Side-chain replacements in a minibinder against a DUF3088 protein

The surface covered by the binder, on a DUF3088 domain-containing protein from Alphaproteobacteria, was a largely hydrophobic helical face bordered by loops and several charged side chains. All structures and effects described here were computed, and none was measured by experiment.

Target sequence: MNATQDRLFLLKQGFESPDYPGQRFFCWHCALLDGLLLTYPELTRKLSVERIEWSGPRKKIIALVGENNQSLPLLLLPQGETSVHQTGVFDGRSFISDKDAILQLLAERHGFPRLFPG

Starting sequence of the 64-residue binder: NNFDKFIKKEAKKGPQYALALYLYFYKYYLDEEDEEMVEYFKEKALEYYSQEEIDEKLEAAEEQ

Folding the sequences together gives this model.
């Protein structure tokens, strides 16, 4: 359990749908975040990253942030911590479900590059 | 090319985001063994990093 680290949840990429056999799909926001983790591996030491399957129920996500907040990417803050960038609270725990807000938190707490204003 | 539209949009926010996506898809297609897509994304990533730097980042990520 990474109770003292920010926890980033990303959709596992290149997923298939039974309705489109042989086709691969991507979540662009999750791909960007995965790419930043690759670009700056030295900045990931205090960040927990988990990848979630597209298919099937997202039981872990539902348990952490509720059934109405299942979108990915998602960043969960440690218990008792808050951020001006958070987008919600579930069961007393703060989370961020907006890609740009996640990027701002990563810049501030983990040293990732900042967004260009615009 | 579906990738170009999205990557071009993110590049307006900073060149580091285009690079992040090029590096991500380079790794993705290396793992998929798709030689055509590997070459495409390799050429794009090489505009920013040397092959040695790309290899170091992929190696570091696998050690996590």
């Amino acid at each position: 359990m990474n109770a003292t680290q920010d926890r980033l949840f990303l959709l596992k990429q290149g997923f298939e749908s039974p309705d489109y056999p042989g086709q691969r799909f991507f979540c662009w926001h999750c791909a960007l975040l995965d790419g930043l983790l690759l670009t700056y591996p030295e900045l990931t030491r205090k960040l927990s990253v988990e990848r979630i399957e597209w298919s099937g129920p997202r039981k872990k996500i539902i348990a952490l942030v509720g059934e109405n907040n299942q979108s990915l990417p998602l960043l969960l803050l440690p218990q008792g911590e808050t951020s001006v960038h958070q987008t919600g609270v579930f069961d007393g725990r703060s989370f961020i479900s907006d890609k740009d807000a996640i990027l701002q938190l990563l810049a501030e707490r983990h040293g990732f590059p900042r967004l260009f204003p615009g | 090319n579906n990738f170009d539209k999205f990557i071009k949009k993110e590049a307006k926010k900073g060149p580091q985001y285009a690079l992040a996506l090029y590096l991500y898809f380079y790794k993705y297609y290396l793992d998929e063994e798709d030689e055509e897509m590997v070459e495409y994304f390799k050429e794009k990533a090489l505009e920013y990093y040397s092959q040695e730097e790309i290899d170091e980042k992929l190696e570091a990520a696998e050690e996590q």

The binder laid its second helix along the target from Ala31 to Thr39. Its first helix met target Trp28, Lys99 and Asp100, and its fourth lay by target Leu38, Thr39 and Pro41. Each variant was built on, and compared with, the best design up to that point, termed the current lead. Residues belong to the binder unless attributed to the target.

1. When L19A+L23V+Y28F was applied to the starting binder, predicted binding went up, and the variant became the current lead. Ala19 gave up a marginal contact with target Thr39, Val23 still rested on target Leu38, and Phe28 kept the tyrosine's place against target Gly14 and Phe26. A backbone hydrogen bond partner also changed: Gln16 released target Arg114, while Tyr17 engaged target Leu115. Smaller or less polar side chains may have fitted more easily, but no single replacement could be credited.

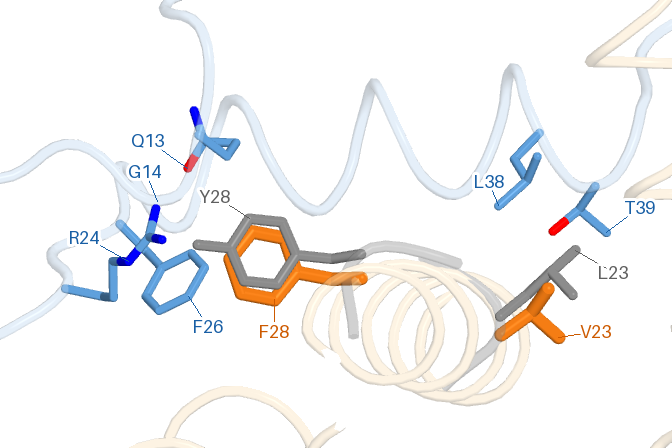
Y28F and L23V beside target Gly14, Phe26 and Leu38, with old side chains in gray, new ones in orange and target residues in blue. Dashes in these pictures mark polar contacts in a single prediction; the text counts only contacts that most of the models share.

2. The F6M+Q16I+E59K variant's computed affinity was about the same as that of the current lead, which was retained. Met6 kept the phenylalanine's contact with target Trp28 but not with His29. Ile16 lay against target Pro113 as glutamine had, and position 59 made no lasting contact with either charge. These positions appeared fairly tolerant.

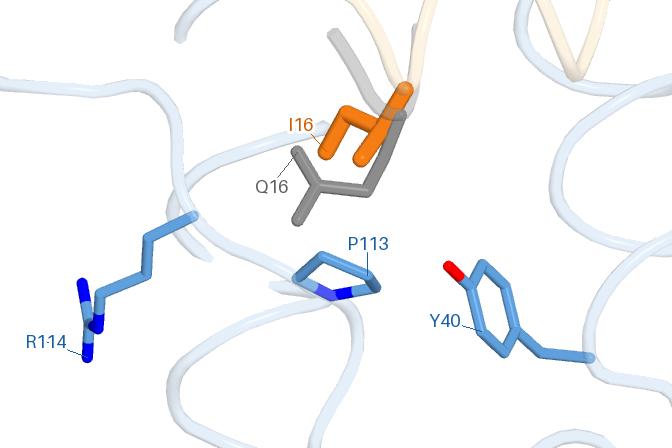
Q16I near target Tyr40, Pro113 and Arg114.

3. Predicted affinity after F6V+Y24S+K57Y was reduced, and the variant was dropped. Tyr24 had spread over target Gln13, Ala31, Asp34 and Gly35, whereas serine offered only a hydrogen bond to the backbone of that alanine. Tyr57 reached target Leu38 but lacked the lysine's hydrogen bond to the target backbone at Thr39, and Val6 lost target His29. Removal of the broad ring at position 24 was a plausible contributor.

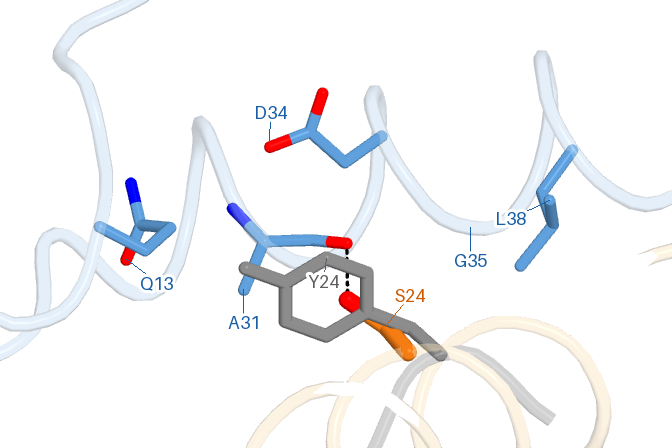
Y24S facing target Gln13, Ala31, Asp34 and Gly35.

4. The A20T+F25I+K57L form was predicted to grip the target far less tightly and was set aside. Ala20 had sat against target Gly35 and Leu36; the branched threonine also met target Thr39, and Tyr17 and Val23 each lost a packing partner, possibly because the helix was nudged aside. Ile25 only grazed target Phe26, where phenylalanine had engaged both that ring and Trp28. Leu57 could not form the lysine's hydrogen bond.

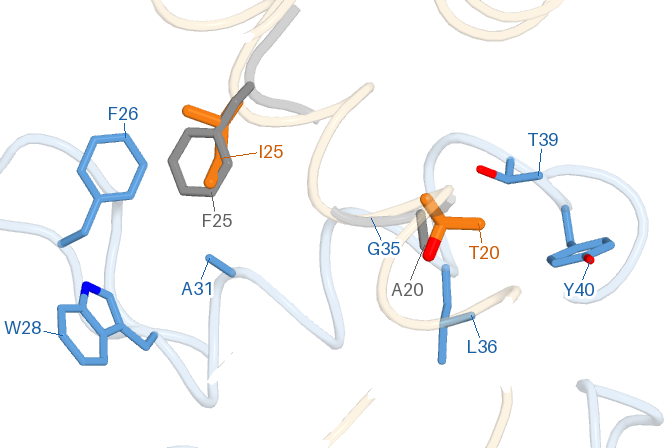
A20T and F25I among target Phe26, Trp28, Gly35, Leu36 and Thr39.

5. With Y24R+F28M installed, the binder was modelled as far inferior, so the current lead stood. Arg24 touched target Asp34 without forming a salt bridge and abandoned target Gln13 and Ala31. Met28 kept target Phe26 but lost Gly14. Two flat rings had given way to flexible chains, which probably covered this edge of the site less well.

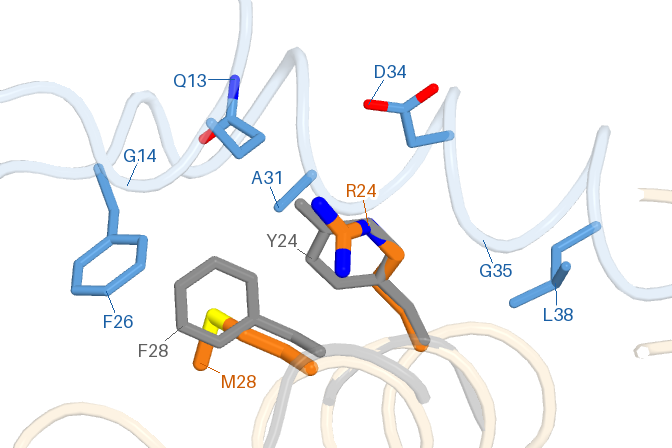
Y24R and F28M near target Gly14, Phe26, Ala31 and Asp34.

6. Introducing Y24H+F28M lowered predicted binding, and this variant too was discarded. Met28 again missed target Gly14, while His24 preserved the tyrosine's contacts with target Gln13, Ala31 and Asp34, losing only Gly35. The decline was milder than in the preceding variant, which differed only at position 24, so histidine suited that site better than arginine, presumably because it retained a ring.

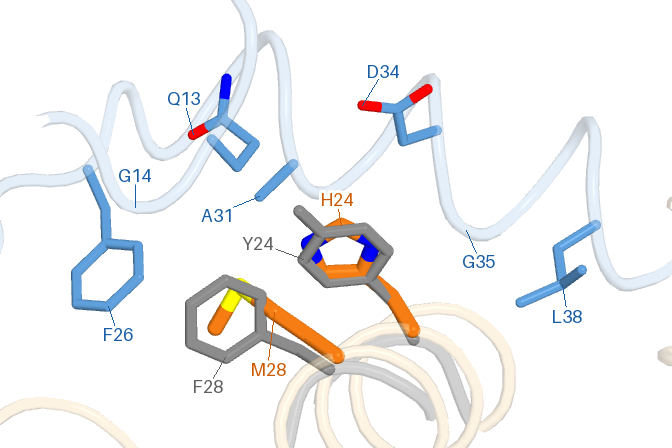
Y24H and F28M near target Gln13, Gly14, Phe26 and Ala31.

7. When N2D+F3N+K12Y was applied, computed binding went down, leaving the current lead in place. Phe3 had lain against target Phe26 and Trp28; asparagine kept only a hydrogen bond to the tryptophan, which Phe25 also ceased to contact. Asp2 moved closer to that tryptophan, and position 12 remained peripheral. Polar contacts seemed a poor exchange for aromatic packing here.

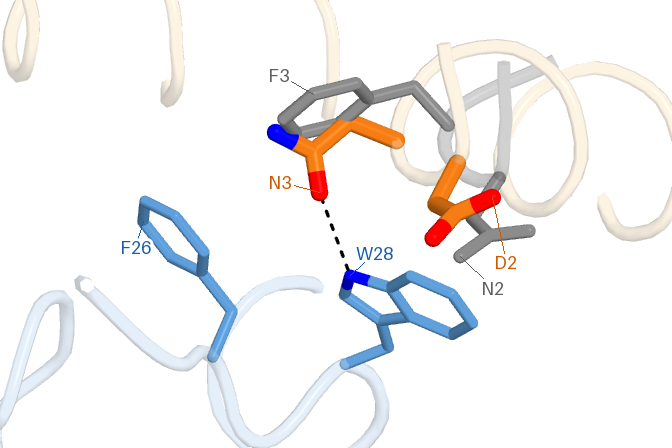
F3N and N2D beside target Phe26 and Trp28.

8. The F3V+E10L+A60G variant's predicted affinity was lower than that of the current lead, and it was not kept. Leu10 still touched target Leu32 but could not reproduce the glutamate's salt bridge to target Lys99, and the neighbouring bridge from Lys13 to target Asp100 also vanished. Val3 no longer reached target Phe26, and Gly60 scarcely met target Pro41. Any of these losses could have contributed.

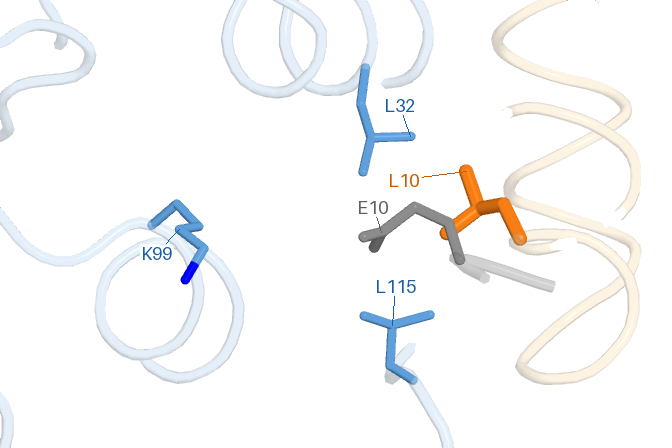
E10L near target Leu32, Lys99 and Leu115.

9. Modelled affinity after E10D+Y17S+A20L was reduced, so the replacements were not adopted. Tyr17 had nestled among target Leu32, Leu36, Leu103, Pro113 and Leu115 while hydrogen bonding to the backbone of the target's terminal loop; serine retained almost none of this. Leu20 extended to target Leu32 and Leu115, perhaps partly filling the vacancy. The shorter Asp10 lost its hold on the target, and the salt bridges from the first helix again disappeared.

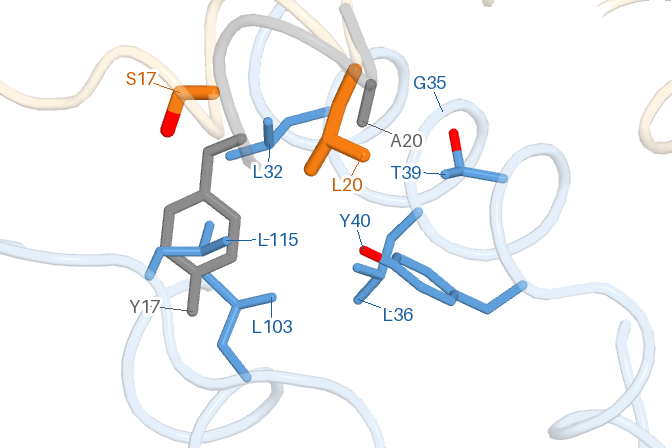
A20L and Y17S among target Leu32, Leu36, Leu103 and Leu115.

10. The F6Y+Y29W+E32V form was predicted to grip the target about as tightly as the current lead, which remained. Tyr6 kept target Trp28 but lost His29. Trp29 lay against target Arg24 and Phe26, where tyrosine had made only a glancing contact, and Val32 traded a salt bridge with that arginine for nonpolar packing. Either the bridge mattered little or the added packing offset its loss.

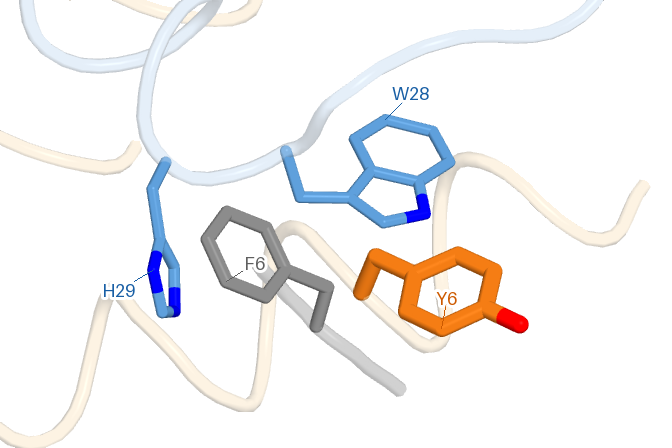
F6Y beside target Trp28 and His29.

11. With E10Q+K13E installed, the binder was computed to be roughly equivalent, and the current lead was unchanged. Gln10 lost the salt bridge to target Lys99, but Glu13 took it over, giving up the lysine's bridge to target Asp100 and now facing it with like charge. The main-chain hydrogen bond from position 13 to target Phe116 survived. Adjacent opposite charges on the target could apparently accommodate either sign.

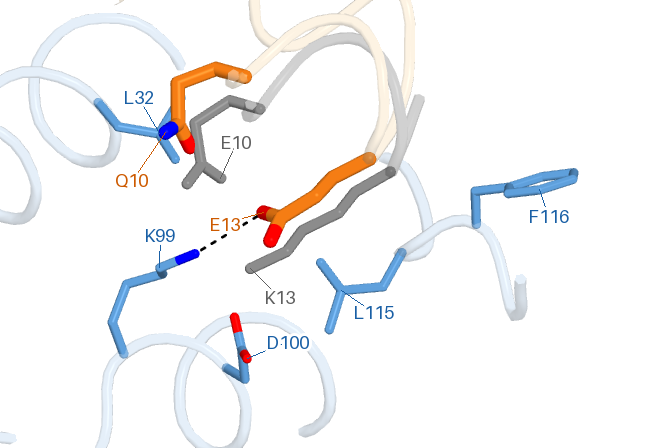
K13E and E10Q near target Lys99, Asp100 and Phe116.

12. Introducing A20V+K27R sharply lowered predicted binding, and the variant was rejected. Arg27 conserved both the lysine's charge and its contact with target Leu38. Val20, like threonine earlier, added target Thr39 to the alanine's contacts with target Gly35 and Leu36. A glycine lets a partner helix approach closely, so crowding by a branched side chain was the likelier cause, although it was not tested alone.

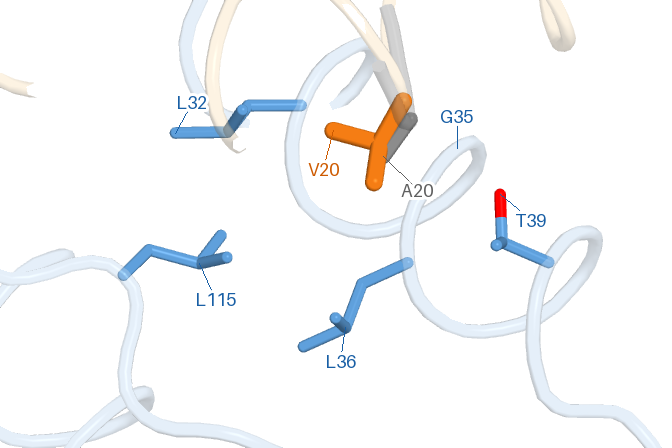
A20V against target Gly35, Leu36 and Thr39.

13. When N2S+V23N was applied, predicted binding went up, and this variant became the current lead. Ser2 settled against target Trp28, which asparagine had only brushed. Asn23 exchanged the valine's packing on target Leu38 for a hydrogen bond to target Thr39, whose hydroxyl group makes it a natural polar partner. Phe25 also gained target Ala31. The share of each replacement was unresolved.

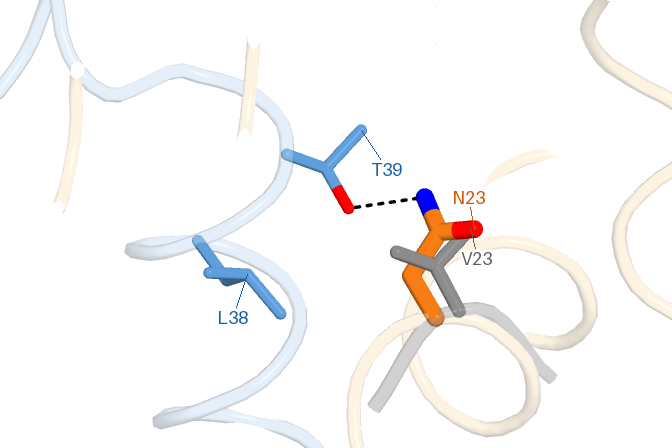
V23N beside target Leu38 and Thr39.

14. The L21Q+Y49I variant's predicted affinity was far lower than that of the current lead, and it was abandoned. No reliable arrangement of the complex was obtained, so new contacts could not be described. Leu21 had covered target Ala31 and Leu32 near the middle of the interface, where a polar amide would probably be costly to bury. Tyr49, in a loop, had rested on target Thr39, and its replacement may also have mattered.

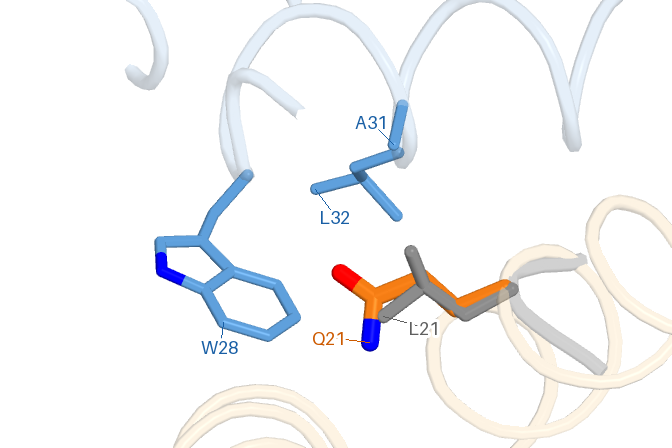
L21Q near target Trp28, Ala31 and Leu32.

15. Computed affinity after Y17W+Y29L+L58S was greatly reduced, and the current lead was retained. This binder could not be placed on the target with confidence either. Tryptophan may have been too bulky for the leucine-lined site of Tyr17, while serine removed the hydrophobic side chain that Leu58 had laid on target Leu38. Tyr29 had been only marginally involved.

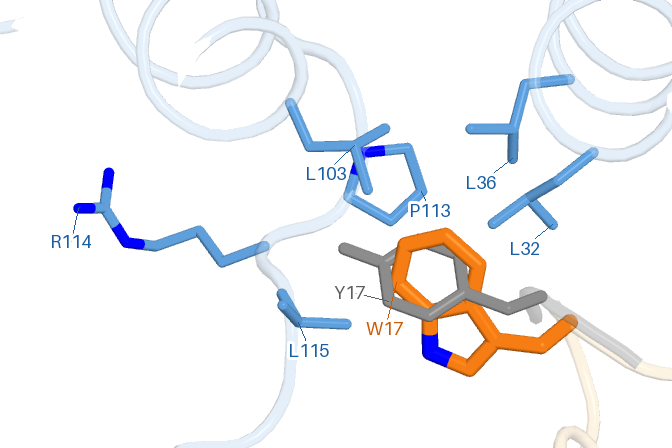
Y17W among target Leu32, Leu36, Leu103 and Leu115.

16. The Y17W+F25L+L58P form was predicted to grip the target much less tightly and was not pursued. Trp17 lay against target Leu36 and the terminal loop but lost target Leu32, Leu103 and the tyrosine's backbone hydrogen bonds. Leu25 kept target Phe26 and exchanged Ala31 for Trp28. Pro58 hardly reached target Leu38 and may have distorted the fourth helix, since Ala60 also left target Pro41.

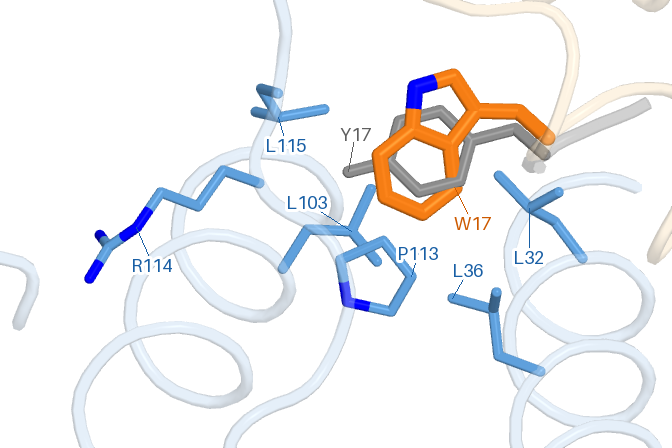
Y17W beside target Leu36, Pro113, Arg114 and Leu115.

17. With Q16V+N23V+Y24H installed, the binder was predicted to be superior, and it became the current lead. Val16 added target Tyr40 to the glutamine's contact with target Pro113, a pairing suited to a nonpolar side chain. Val23 gave up the hydrogen bond to target Thr39 and returned to target Leu38, while His24 kept all the tyrosine's partners except target Gly35. Histidine was thus compatible with a gain, suggesting that F28M had contributed to the decline in variant 6.

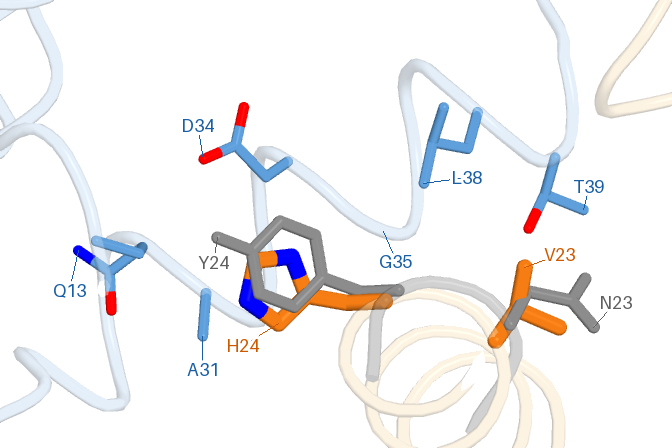
Y24H and N23V near target Gln13, Ala31, Asp34 and Leu38.

18. Introducing V16L+F28Y+A61W greatly lowered predicted binding, so the current lead was kept. Leu16 held target Pro113 but lost Tyr40. Tyr28 had the same partners as phenylalanine, target Gly14 and Phe26, and Trp61 touched target Leu38 as alanine had. These modest contact changes did not explain so large a decline, although every replacement added bulk.

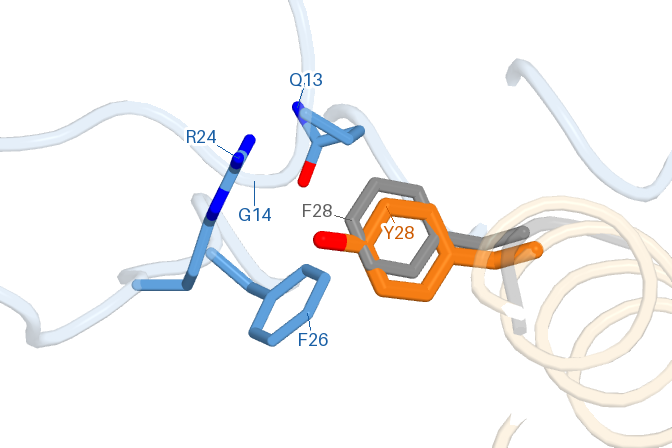
F28Y beside target Gly14, Arg24 and Phe26.

19. When F3D+A20S+K57I was applied, modelled binding fell steeply, and the variant was not retained. Asp3 put a charge where phenylalanine had met target Trp28. Ser20 kept the alanine's contacts and added a hydrogen bond to target Thr39, but neighbouring Val23 lost target Leu38. Ile57 reached that leucine while forfeiting the lysine's hydrogen bond to the target backbone. The new contacts seemingly did not repay these losses.

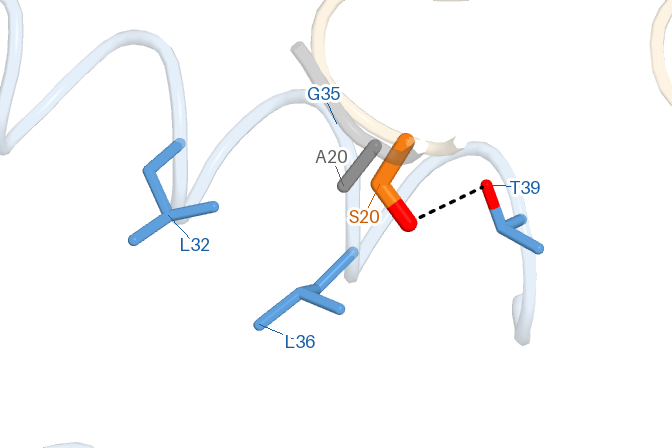
A20S near target Gly35, Leu36 and Thr39.

The best design overall was variant 17, which differed from the start by N2S+Q16V+L19A+L23V+Y24H+Y28F. It was predicted to bind far better than the starting binder, and its interface was modelled with confidence.

Final sequence: NSFDKFIKKEAKKGPVYAAALYVHFYKFYLDEEDEEMVEYFKEKALEYYSQEEIDEKLEAAEEQ

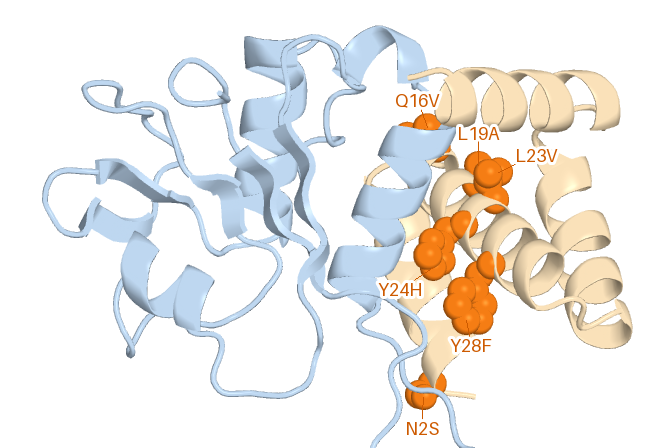
The whole final complex, with the target in pale blue, the binder in pale orange and side chains differing from the start as orange spheres.

Since replacements were always combined, the preferences of this target were inferred from recurring patterns. The predictions favored an interface carried by the second helix: tyrosine at 17 among the target's leucines, alanine at 20 against target Gly35, leucine at 21, histidine or tyrosine at 24, and phenylalanines at 25 and 28 around target Phe26. Valine suited position 16, and position 23 accepted valine or asparagine. At the flanks, they favored phenylalanine at 3, a salt bridge to target Lys99 from position 10 or 13, lysine at 57 for its hydrogen bond, and leucine at 58. Positions 6, 32 and 59 appeared more permissive. The changes to avoid, on these predictions, were any enlargement of Ala20, serine or tryptophan at 17, loss of the rings at 3, 24, 25 or 28, and polar side chains at 21 or 58.